Designing a minibinder against a HEPN domain-containing protein

The target is a HEPN domain-containing protein from Barnesiella intestinihominis: MSVLKVKSDENIHAANLLIDKSLFTASVHCSYYAAFQMSKYILANFCDVGYEEQDNNSKGQGSHKYVSTVMSDNLEKQNKFCMIDYNRYYKTLKFLRNKADYSTGLIDKEEAEEALKSSRSIISLLISKYCEL

The starting binder is: MSFREKLERFRRRFRAVKEAEAPDEEFYELYEEVVRLYYDALDDLADLDDDDDDGDDDDEEELKERYRTLAELLDEMSAYYRERQARAAAA

Here is the predicted structure of the unmutated complex.
């Protein structure tokens, strides 16, 4: 279904607005979840890994790792460079989200912008590879 | 070799790959080398955040510069590869 795609698009929009308001930590969260939600959407709608299967093969914290791993494996089958790009953008997002959640350091504007760029890059990559003919 | 020297070497190698339109495998090998340094910089930053004492602010700023500079190079390389693939598909 398209609900997660709609939520992903909303999170991208929110991330941009939050940067404009200097709410950088919250922006990083939105950027991260946009990429996560798009990955789940693509798996369910284009890779035959339905949402129930995603839930069954992951629990709690493992669902994010499961989703990124399965998405990465599917990309590798199609184009190894896309898999490498997906992984590096996701690593940036994971790093920045962990910093936003758990570090004593503040998220600055450049970090929030890097997260947004990484999220947009993942979304563009996934749409290009799975949604275009 | 210093980070700056490594970066300059990567930029020279990337320029050579573009000018020669080197095979995908040669580009791929270079790309992965840069990605590995990018991961190293992020891992070093994560380790620095785990310190229980204020580290040297220069160290953190240097690591931030490293990962951001590598990200810029990777973005350039990725854009080049995508454009090259699009040309090949259209031909």
């Amino acid at each position: 279904m398209s609900v997660l795609k709609v939520k992903s698009d909303e999170n991208i929009h929110a991330a941009n607005l939050l940067i404009d308001k200097s709410l950088f930590t919250a922006s990083v969260h939105c950027s991260y979840y946009a990429a996560f939600q798009m990955s789940k959407y693509i798996l369910a709608n284009f890779c035959d890994v339905g949402y129930e299967e995603q839930d069954n093969n992951s629990k709690g914290q493992g669902s994010h790792k499961y989703v990124s791993t399965v998405m990465s494996d599917n990309l590798e089958k199609q184009n190894k460079f896309c898999m490498i790009d997906y992984n590096r953008y996701y690593k940036t997002l994971k790093f920045l989200r962990n910093k936003a959640d758990y570090s004593t350091g503040l998220i600055d504007k450049e970090e929030a912008e890097e997260a947004l760029k990484s999220s947009r890059s993942i979304i563009s990559l996934l749409i290009s590879k799975y949604c275009e003919l | 070799m210093s980070f700056r020297e490594k970066l300059e070497r990567f930029r020279r190698r990337f320029r050579a790959v573009k000018e020669a339109e080197a095979p995908d495998e040669e580009f791929y090998e270079l790309y992965e080398e840069v990605v590995r340094l990018y991961y190293d910089a992020l891992d070093d930053l994560a380790d620095l955040d785990d310190d229980d004492d204020d580290g040297d602010d220069d160290d953190e700023e240097e690591l931030k510069e490293r990962y951001r500079t590598l990200a810029e190079l990777l973005d350039e390389m990725s854009a080049y590869y995508r454009e090259r693939q699009a040309r090949a598909a259209a031909a």

Every structure here is computed, and each outcome comes from comparing predicted interfaces, not from measurement.

Candidate 1. In the starting binder, the first reference, Leu42 rests against target Lys91 and Phe95, and Leu45 against that same phenylalanine. What do the replacements L42R and L45P do?

Result: The candidate ranks worse, so the reference stays. No reliable bound arrangement is predicted. Arginine may be repelled by target Lys91, and proline may distort the binder's second helix.

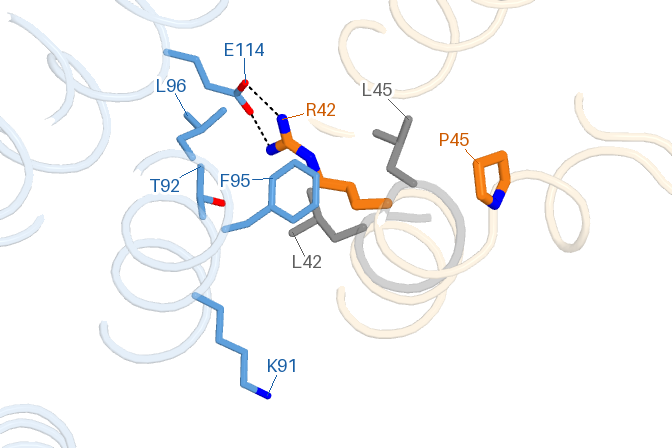
L42R and L45P, with old side chains gray, new ones orange, and target residues including Lys91 and Phe95 blue. Throughout, dashed lines are the polar contacts of just the one model drawn; only those that persist from model to model count as bonds in the text.

Candidate 2. Leu74, in the binder's third helix, lies against target Arg88. How does L74R fare?

Result: It ranks far worse, and the binder's placement becomes uncertain. A positive charge facing target Arg88 is a plausible cause.

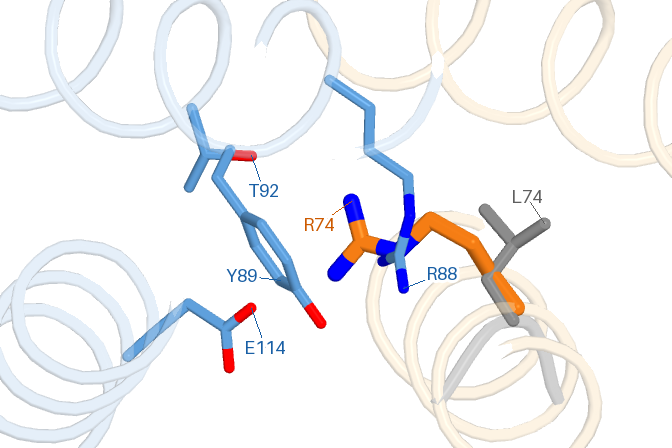
L74R, overlaid on the reference's pose, near target Arg88, Tyr89, Thr92 and Glu114.

Candidate 3. Binder Tyr39 contacts target Arg88 and Lys91, while binder Ala46 touches target Phe95. What follows from Y39H with A46R?

Result: The pair is predicted to be tolerated, but is not kept. His39 retains target Lys91, Arg46 only grazes target Phe95, and binder Val35 now meets target Arg88, perhaps offsetting the losses.

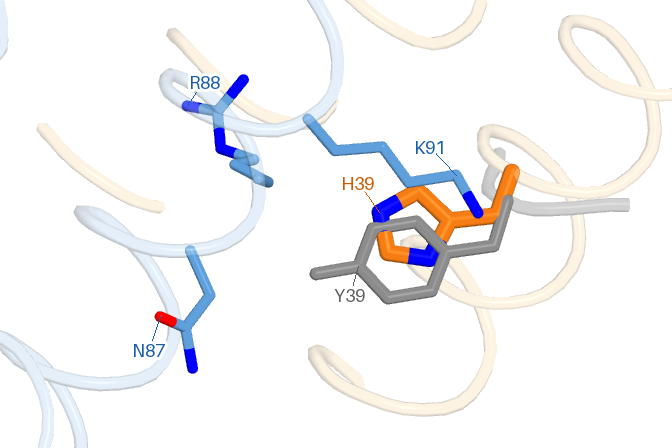
Y39H beside target Asn87, Arg88 and Lys91.

Candidate 4. Binder Tyr67 only brushes target Leu96, Glu111 and Glu114, and binder Ala71 scarcely reaches target Arg88 and Glu114. What happens with Y67K and A71R?

Result: This candidate ranks far better and becomes the reference. Both new side chains form salt bridges with target Glu114, which also gains a hydrogen bond from binder Tyr38. Lys67 leans on target Phe95, and Arg71 hydrogen-bonds to target Ser118. Engaging the glutamate probably outweighs placing Arg71 near the positive target Arg88, though neither replacement can take sole credit.

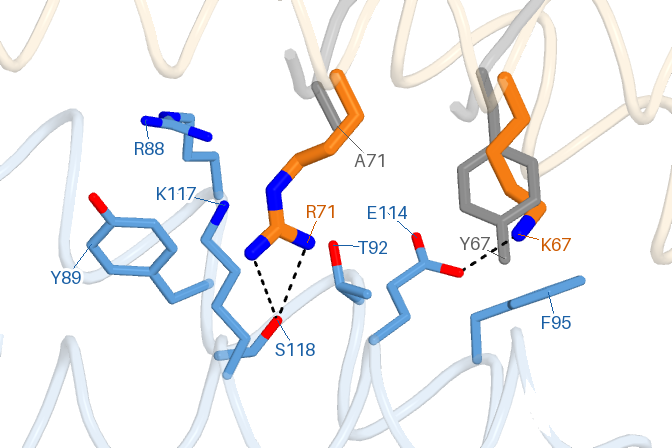
Y67K and A71R among target Arg88, Phe95, Glu114 and Ser118.

Candidate 5. Asp57, in the binder's third helix, makes no lasting target contact. Does D57P matter?

Result: The ranking is about the same, and the reference stands. Pro57 is also off the interface, and may lie early enough in the helix to disturb little.

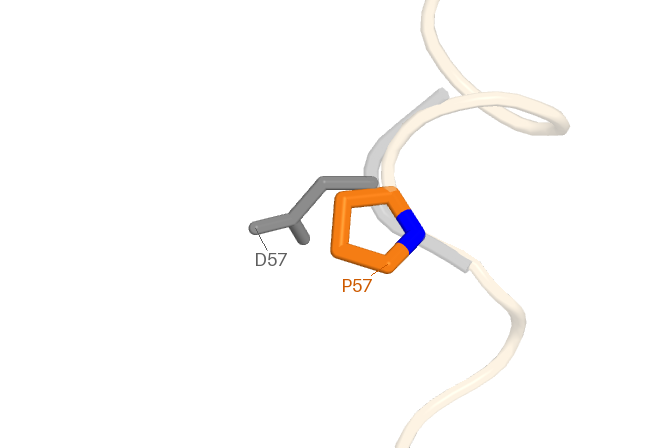
D57P, with no target residue close enough to draw.

Candidate 6. Binder Arg71 engages target Glu114 and Ser118 near target Arg88, and binder Ser78 hydrogen-bonds to target Asp85. How do R71Q and S78A compare?

Result: Together they are predicted to be damaging. Gln71 touches and hydrogen-bonds to target Glu114, while Ala78 meets target Phe81. Losing a salt bridge and the bonds to target Ser118 and Asp85 probably costs more than binder Arg68 recovers by pairing with target Glu110.

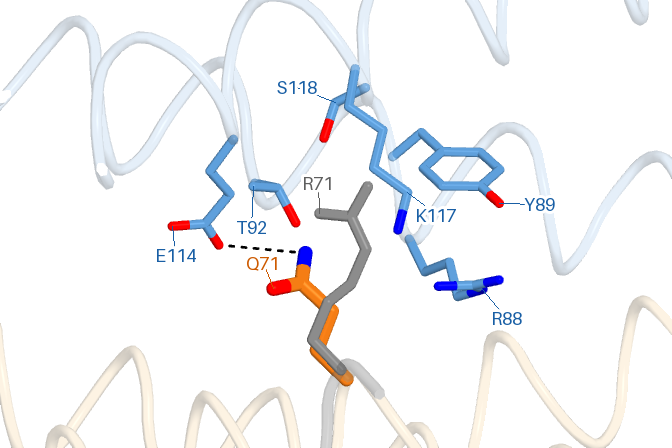
R71Q near target Arg88, Glu114 and Ser118.

Candidate 7. Binder Glu32 forms a salt bridge with target Lys80 and touches target Ile84; binder Asp49 skims target Lys99 and Ser103. What is the effect of E32Q with D49L?

Result: The pair ranks better and is carried into the new reference. Gln32 keeps target Ile84 without the salt bridge. Leu49 settles against target Lys99 and Phe95, while binder Lys67 leaves that ring. The added nonpolar contact is a likely explanation, although neither replacement is tested alone.

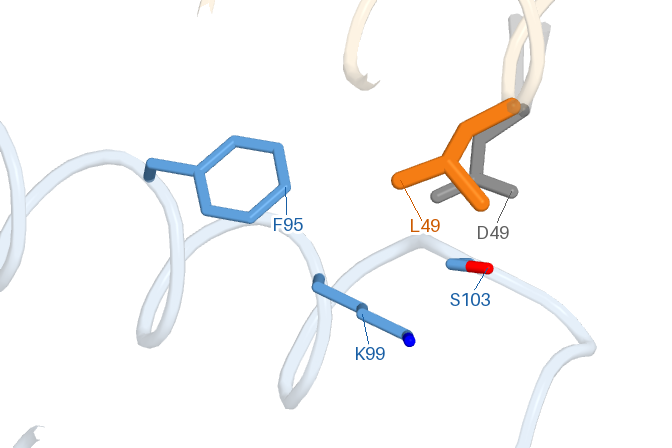
D49L beside target Phe95, Lys99 and Ser103.

Candidate 8. Binder Leu74 lies against target Arg88 and now also hydrogen-bonds to it through the backbone. What does L74E do?

Result: It ranks about level with the reference and is not adopted. Glu74 stays against target Arg88 and adds a salt bridge to it. Since arginine fares so poorly here in the starting binder, the position seems to accept a nonpolar or acidic side chain but not a positive one.

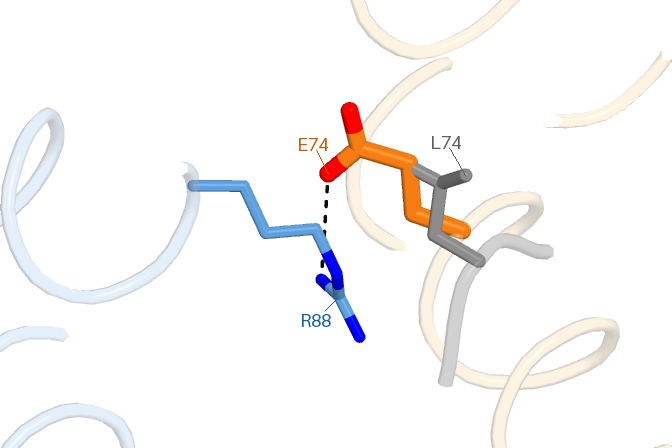
L74E next to target Arg88.

Candidate 9. Binder Tyr81 rests on target Phe81. How does Y81K rank?

Result: It ranks worse. Lys81 still touches target Phe81, and binder Ser78 gains a hydrogen bond to target Arg88, so the contacts alone do not explain the drop. An aromatic ring may suit phenylalanine better than a flexible, charged chain does.

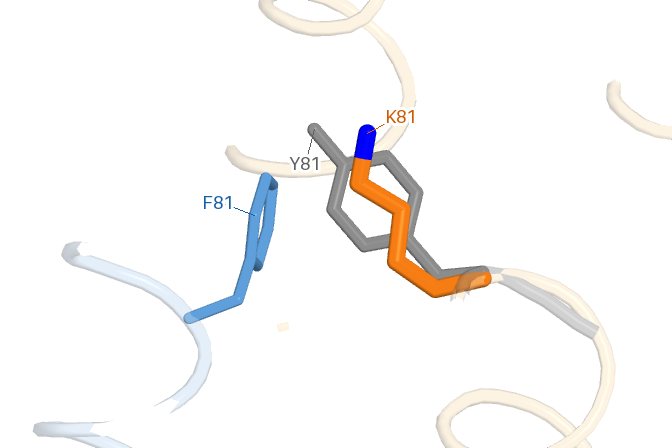
Y81K next to target Phe81.

Candidate 10. Binder Leu42 contacts target Lys91 and Phe95, and binder Lys67 pairs with target Glu114. What comes of L42Q and K67E?

Result: The combination is predicted to be severely damaging. Gln42 trades its nonpolar contacts for a hydrogen bond to target Thr92, and Glu67 finds no stable partner. The bonds from binder Tyr38 to target Glu114 and binder Arg71 to target Ser118 disappear. Lost packing and repulsion between the glutamates may both contribute.

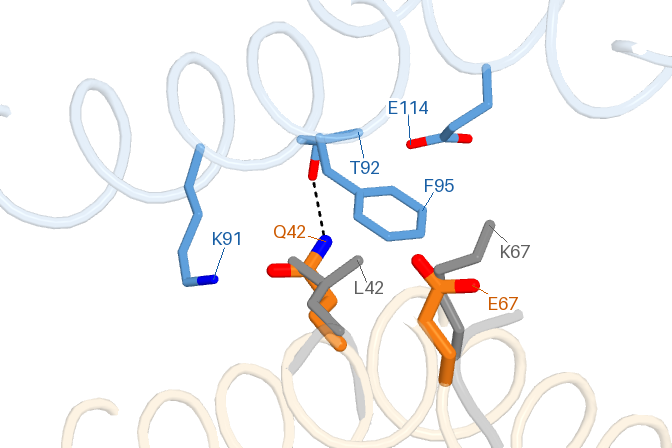
L42Q and K67E with target Lys91, Thr92, Phe95 and Glu114.

Candidate 11. Binder Arg71 hydrogen-bonds to target Ser118 and sits near the like charge of target Arg88. What does R71Q do alone?

Result: The candidate ranks worse. Gln71 touches target Glu114 but has no bond to target Ser118, and binder Tyr38 loses its bond to the glutamate. Arginine's support of this polar network appears to be worth the nearby positive charge.

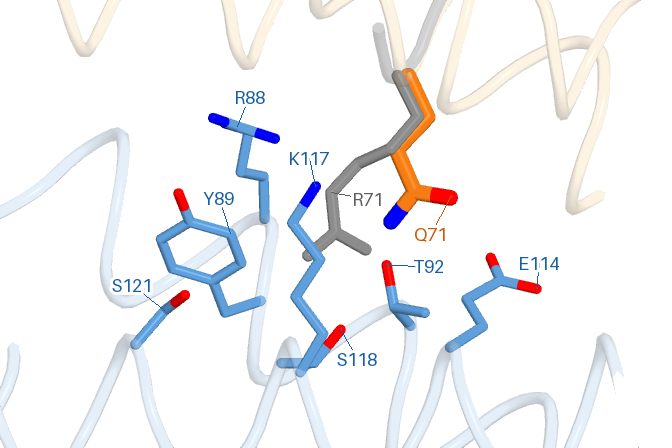
R71Q among target Arg88, Glu114, Ser118 and Ser121.

Candidate 12. Binder Tyr28 spreads across target Lys80, Phe81 and Ile84. How does Y28L fare?

Result: The replacement is predicted to be advantageous and joins the reference. Leu28 touches only target Phe81, so the contacts offer no clear explanation. Leucine may fit more easily or better support the binder's helix.

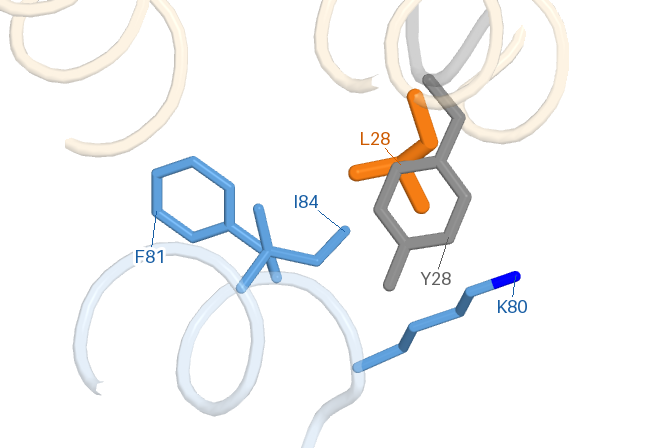
Y28L beside target Lys80, Phe81 and Ile84.

Candidate 13. Neither Ala20 in the binder's first helix nor Glu83 in its third has a regular target partner. What changes with A20Q and E83A?

Result: The ranking hardly moves, and the reference is retained. Both new residues remain clear of the target, which probably explains why.

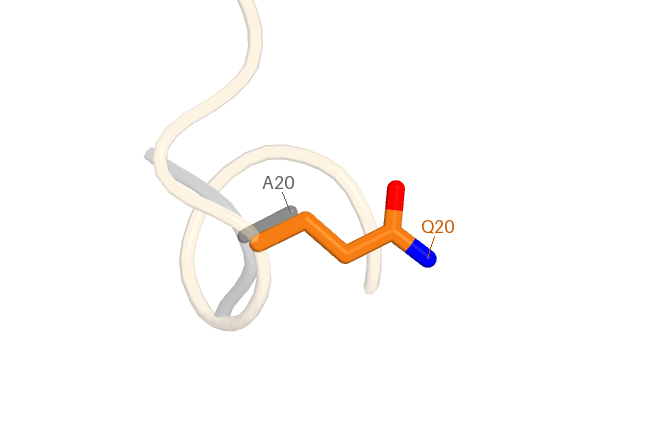
A20Q, with no target residue within drawing range.

Candidate 14. Binder Arg68 lightly touches target Glu110, and binder Asp75 forms salt bridges with target Arg88 and Lys117. What do R68M and D75T bring?

Result: This pair ranks worse. Met68 grazes target Glu110 and Glu114, Thr75 hardly reaches target Arg88, and binder Tyr38 loses its bond to target Glu114. The missing salt bridges are the likeliest cause, though the replacements are not separated.

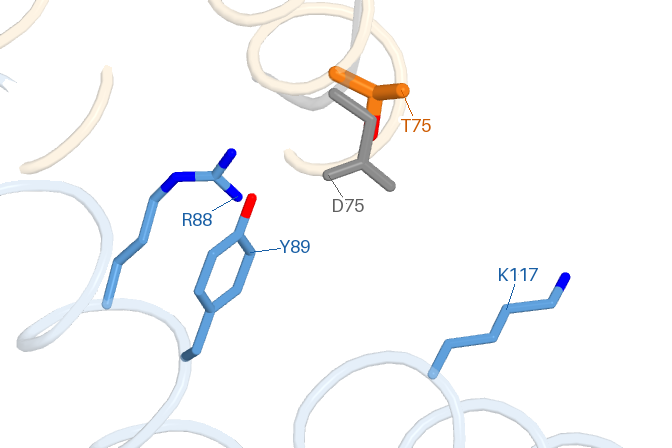
D75T near target Arg88, Tyr89 and Lys117.

Candidate 15. Binder Tyr31 lies against target Phe81, Ile84 and Asp85 and hydrogen-bonds to target Asp85 and Arg88. Binder Lys64 is near the similarly charged target Lys99. How does Y31N with K64E compare?

Result: It is predicted to be damaging. Asn31 keeps only target Phe81, and binder Arg82 loses its hold on target Phe81 and Asp85. Glu64 approaches target Glu111, exchanging one like-charge pairing for another. Either replacement could be responsible.

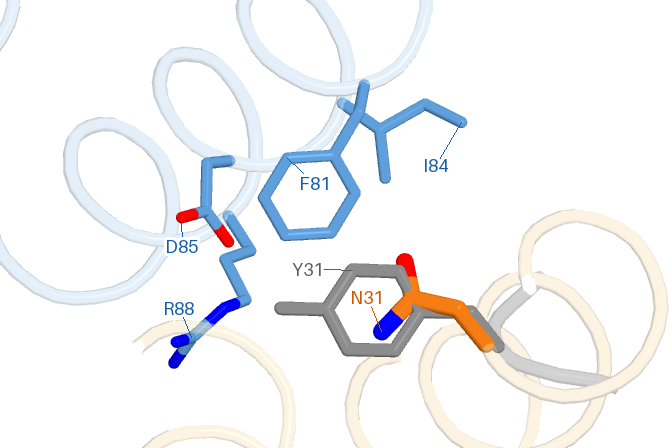
Y31N with target Phe81, Ile84, Asp85 and Arg88.

Candidate 16. Binder Tyr31 has those same contacts in the reference, and binder Lys67 pairs with target Glu114. What about Y31V and K67W?

Result: The candidate ranks worse. Val31 reaches only target Phe81, while Trp67 covers target Thr92, Leu96 and Glu114 without a salt bridge. Binder Tyr38, Tyr39 and Arg71 lose hydrogen bonds. The extra packing, even with a new salt bridge from binder Lys64 to target Glu111, apparently cannot replace the lost interactions.

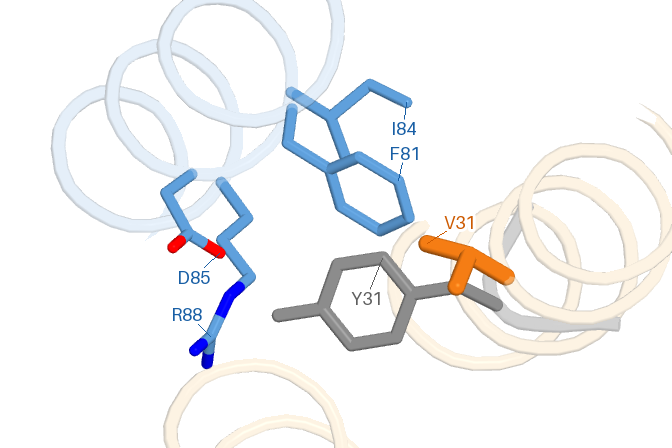
Y31V with target Phe81, Ile84, Asp85 and Arg88.

Candidate 17. Binder Ala16, in the first helix, and Glu21, in a loop, have no persistent target contacts. Do A16E and E21D make a difference?

Result: They are predicted to be tolerated, leaving the reference unchanged. Neither new residue engages the target, consistent with the similar ranking.

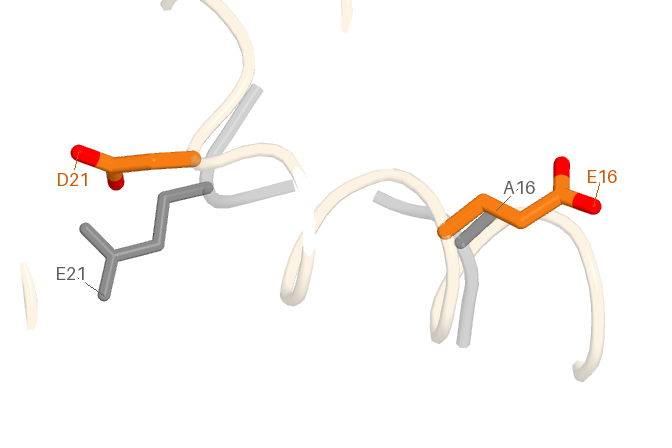
A16E and E21D, with no target residue near enough to show.

The best design overall is candidate 12, which carries Y28L, E32Q, D49L, Y67K and A71R. It ranks far better than the start, and its interface is predicted with confidence. Its sequence is: MSFREKLERFRRRFRAVKEAEAPDEEFLELYQEVVRLYYDALDDLADLLDDDDDGDDDDEEELKERKRTLRELLDEMSAYYRERQARAAAA

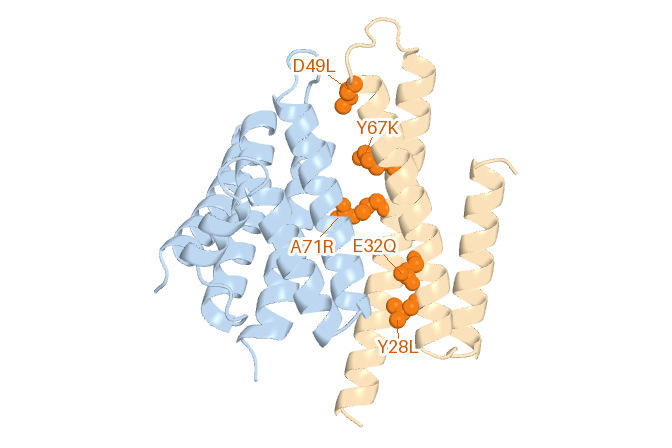
The final complex, with the target pale blue, the binder pale orange and side chains that differ from the start as orange spheres.

The predictions favor a binder that covers two nonpolar patches and matches the charges between and beside them. Around target Phe81 and Ile84, the binder supplies Phe27, Leu28, Gln32 and the rings of Tyr31 and Tyr81, with Tyr31 also hydrogen-bonding to target Asp85 and Arg88. Target Phe95 is covered by aliphatic binder side chains: Leu42, Leu45, Ala46 and Leu49.

Among polar contacts, the predictions favor positive side chains at binder positions 67 and 71 facing target Glu114, supported by binder Tyr38, with arginine at 71 also reaching target Ser118. The best design keeps binder Asp75 opposite target Arg88 and Lys117, binder Asp43 opposite target Lys91, and binder Ser78 and Arg82 opposite target Asp85.

On the binder, the predictions argue against arginine at 74, glutamine at 71 and lysine at 81. Paired replacements suggest, less directly, avoiding smaller side chains at 31, polar ones at 42, proline at 45, and loss of the positive charge at 67 or the negative charge at 75. The replacements tried away from the interface make little predicted difference.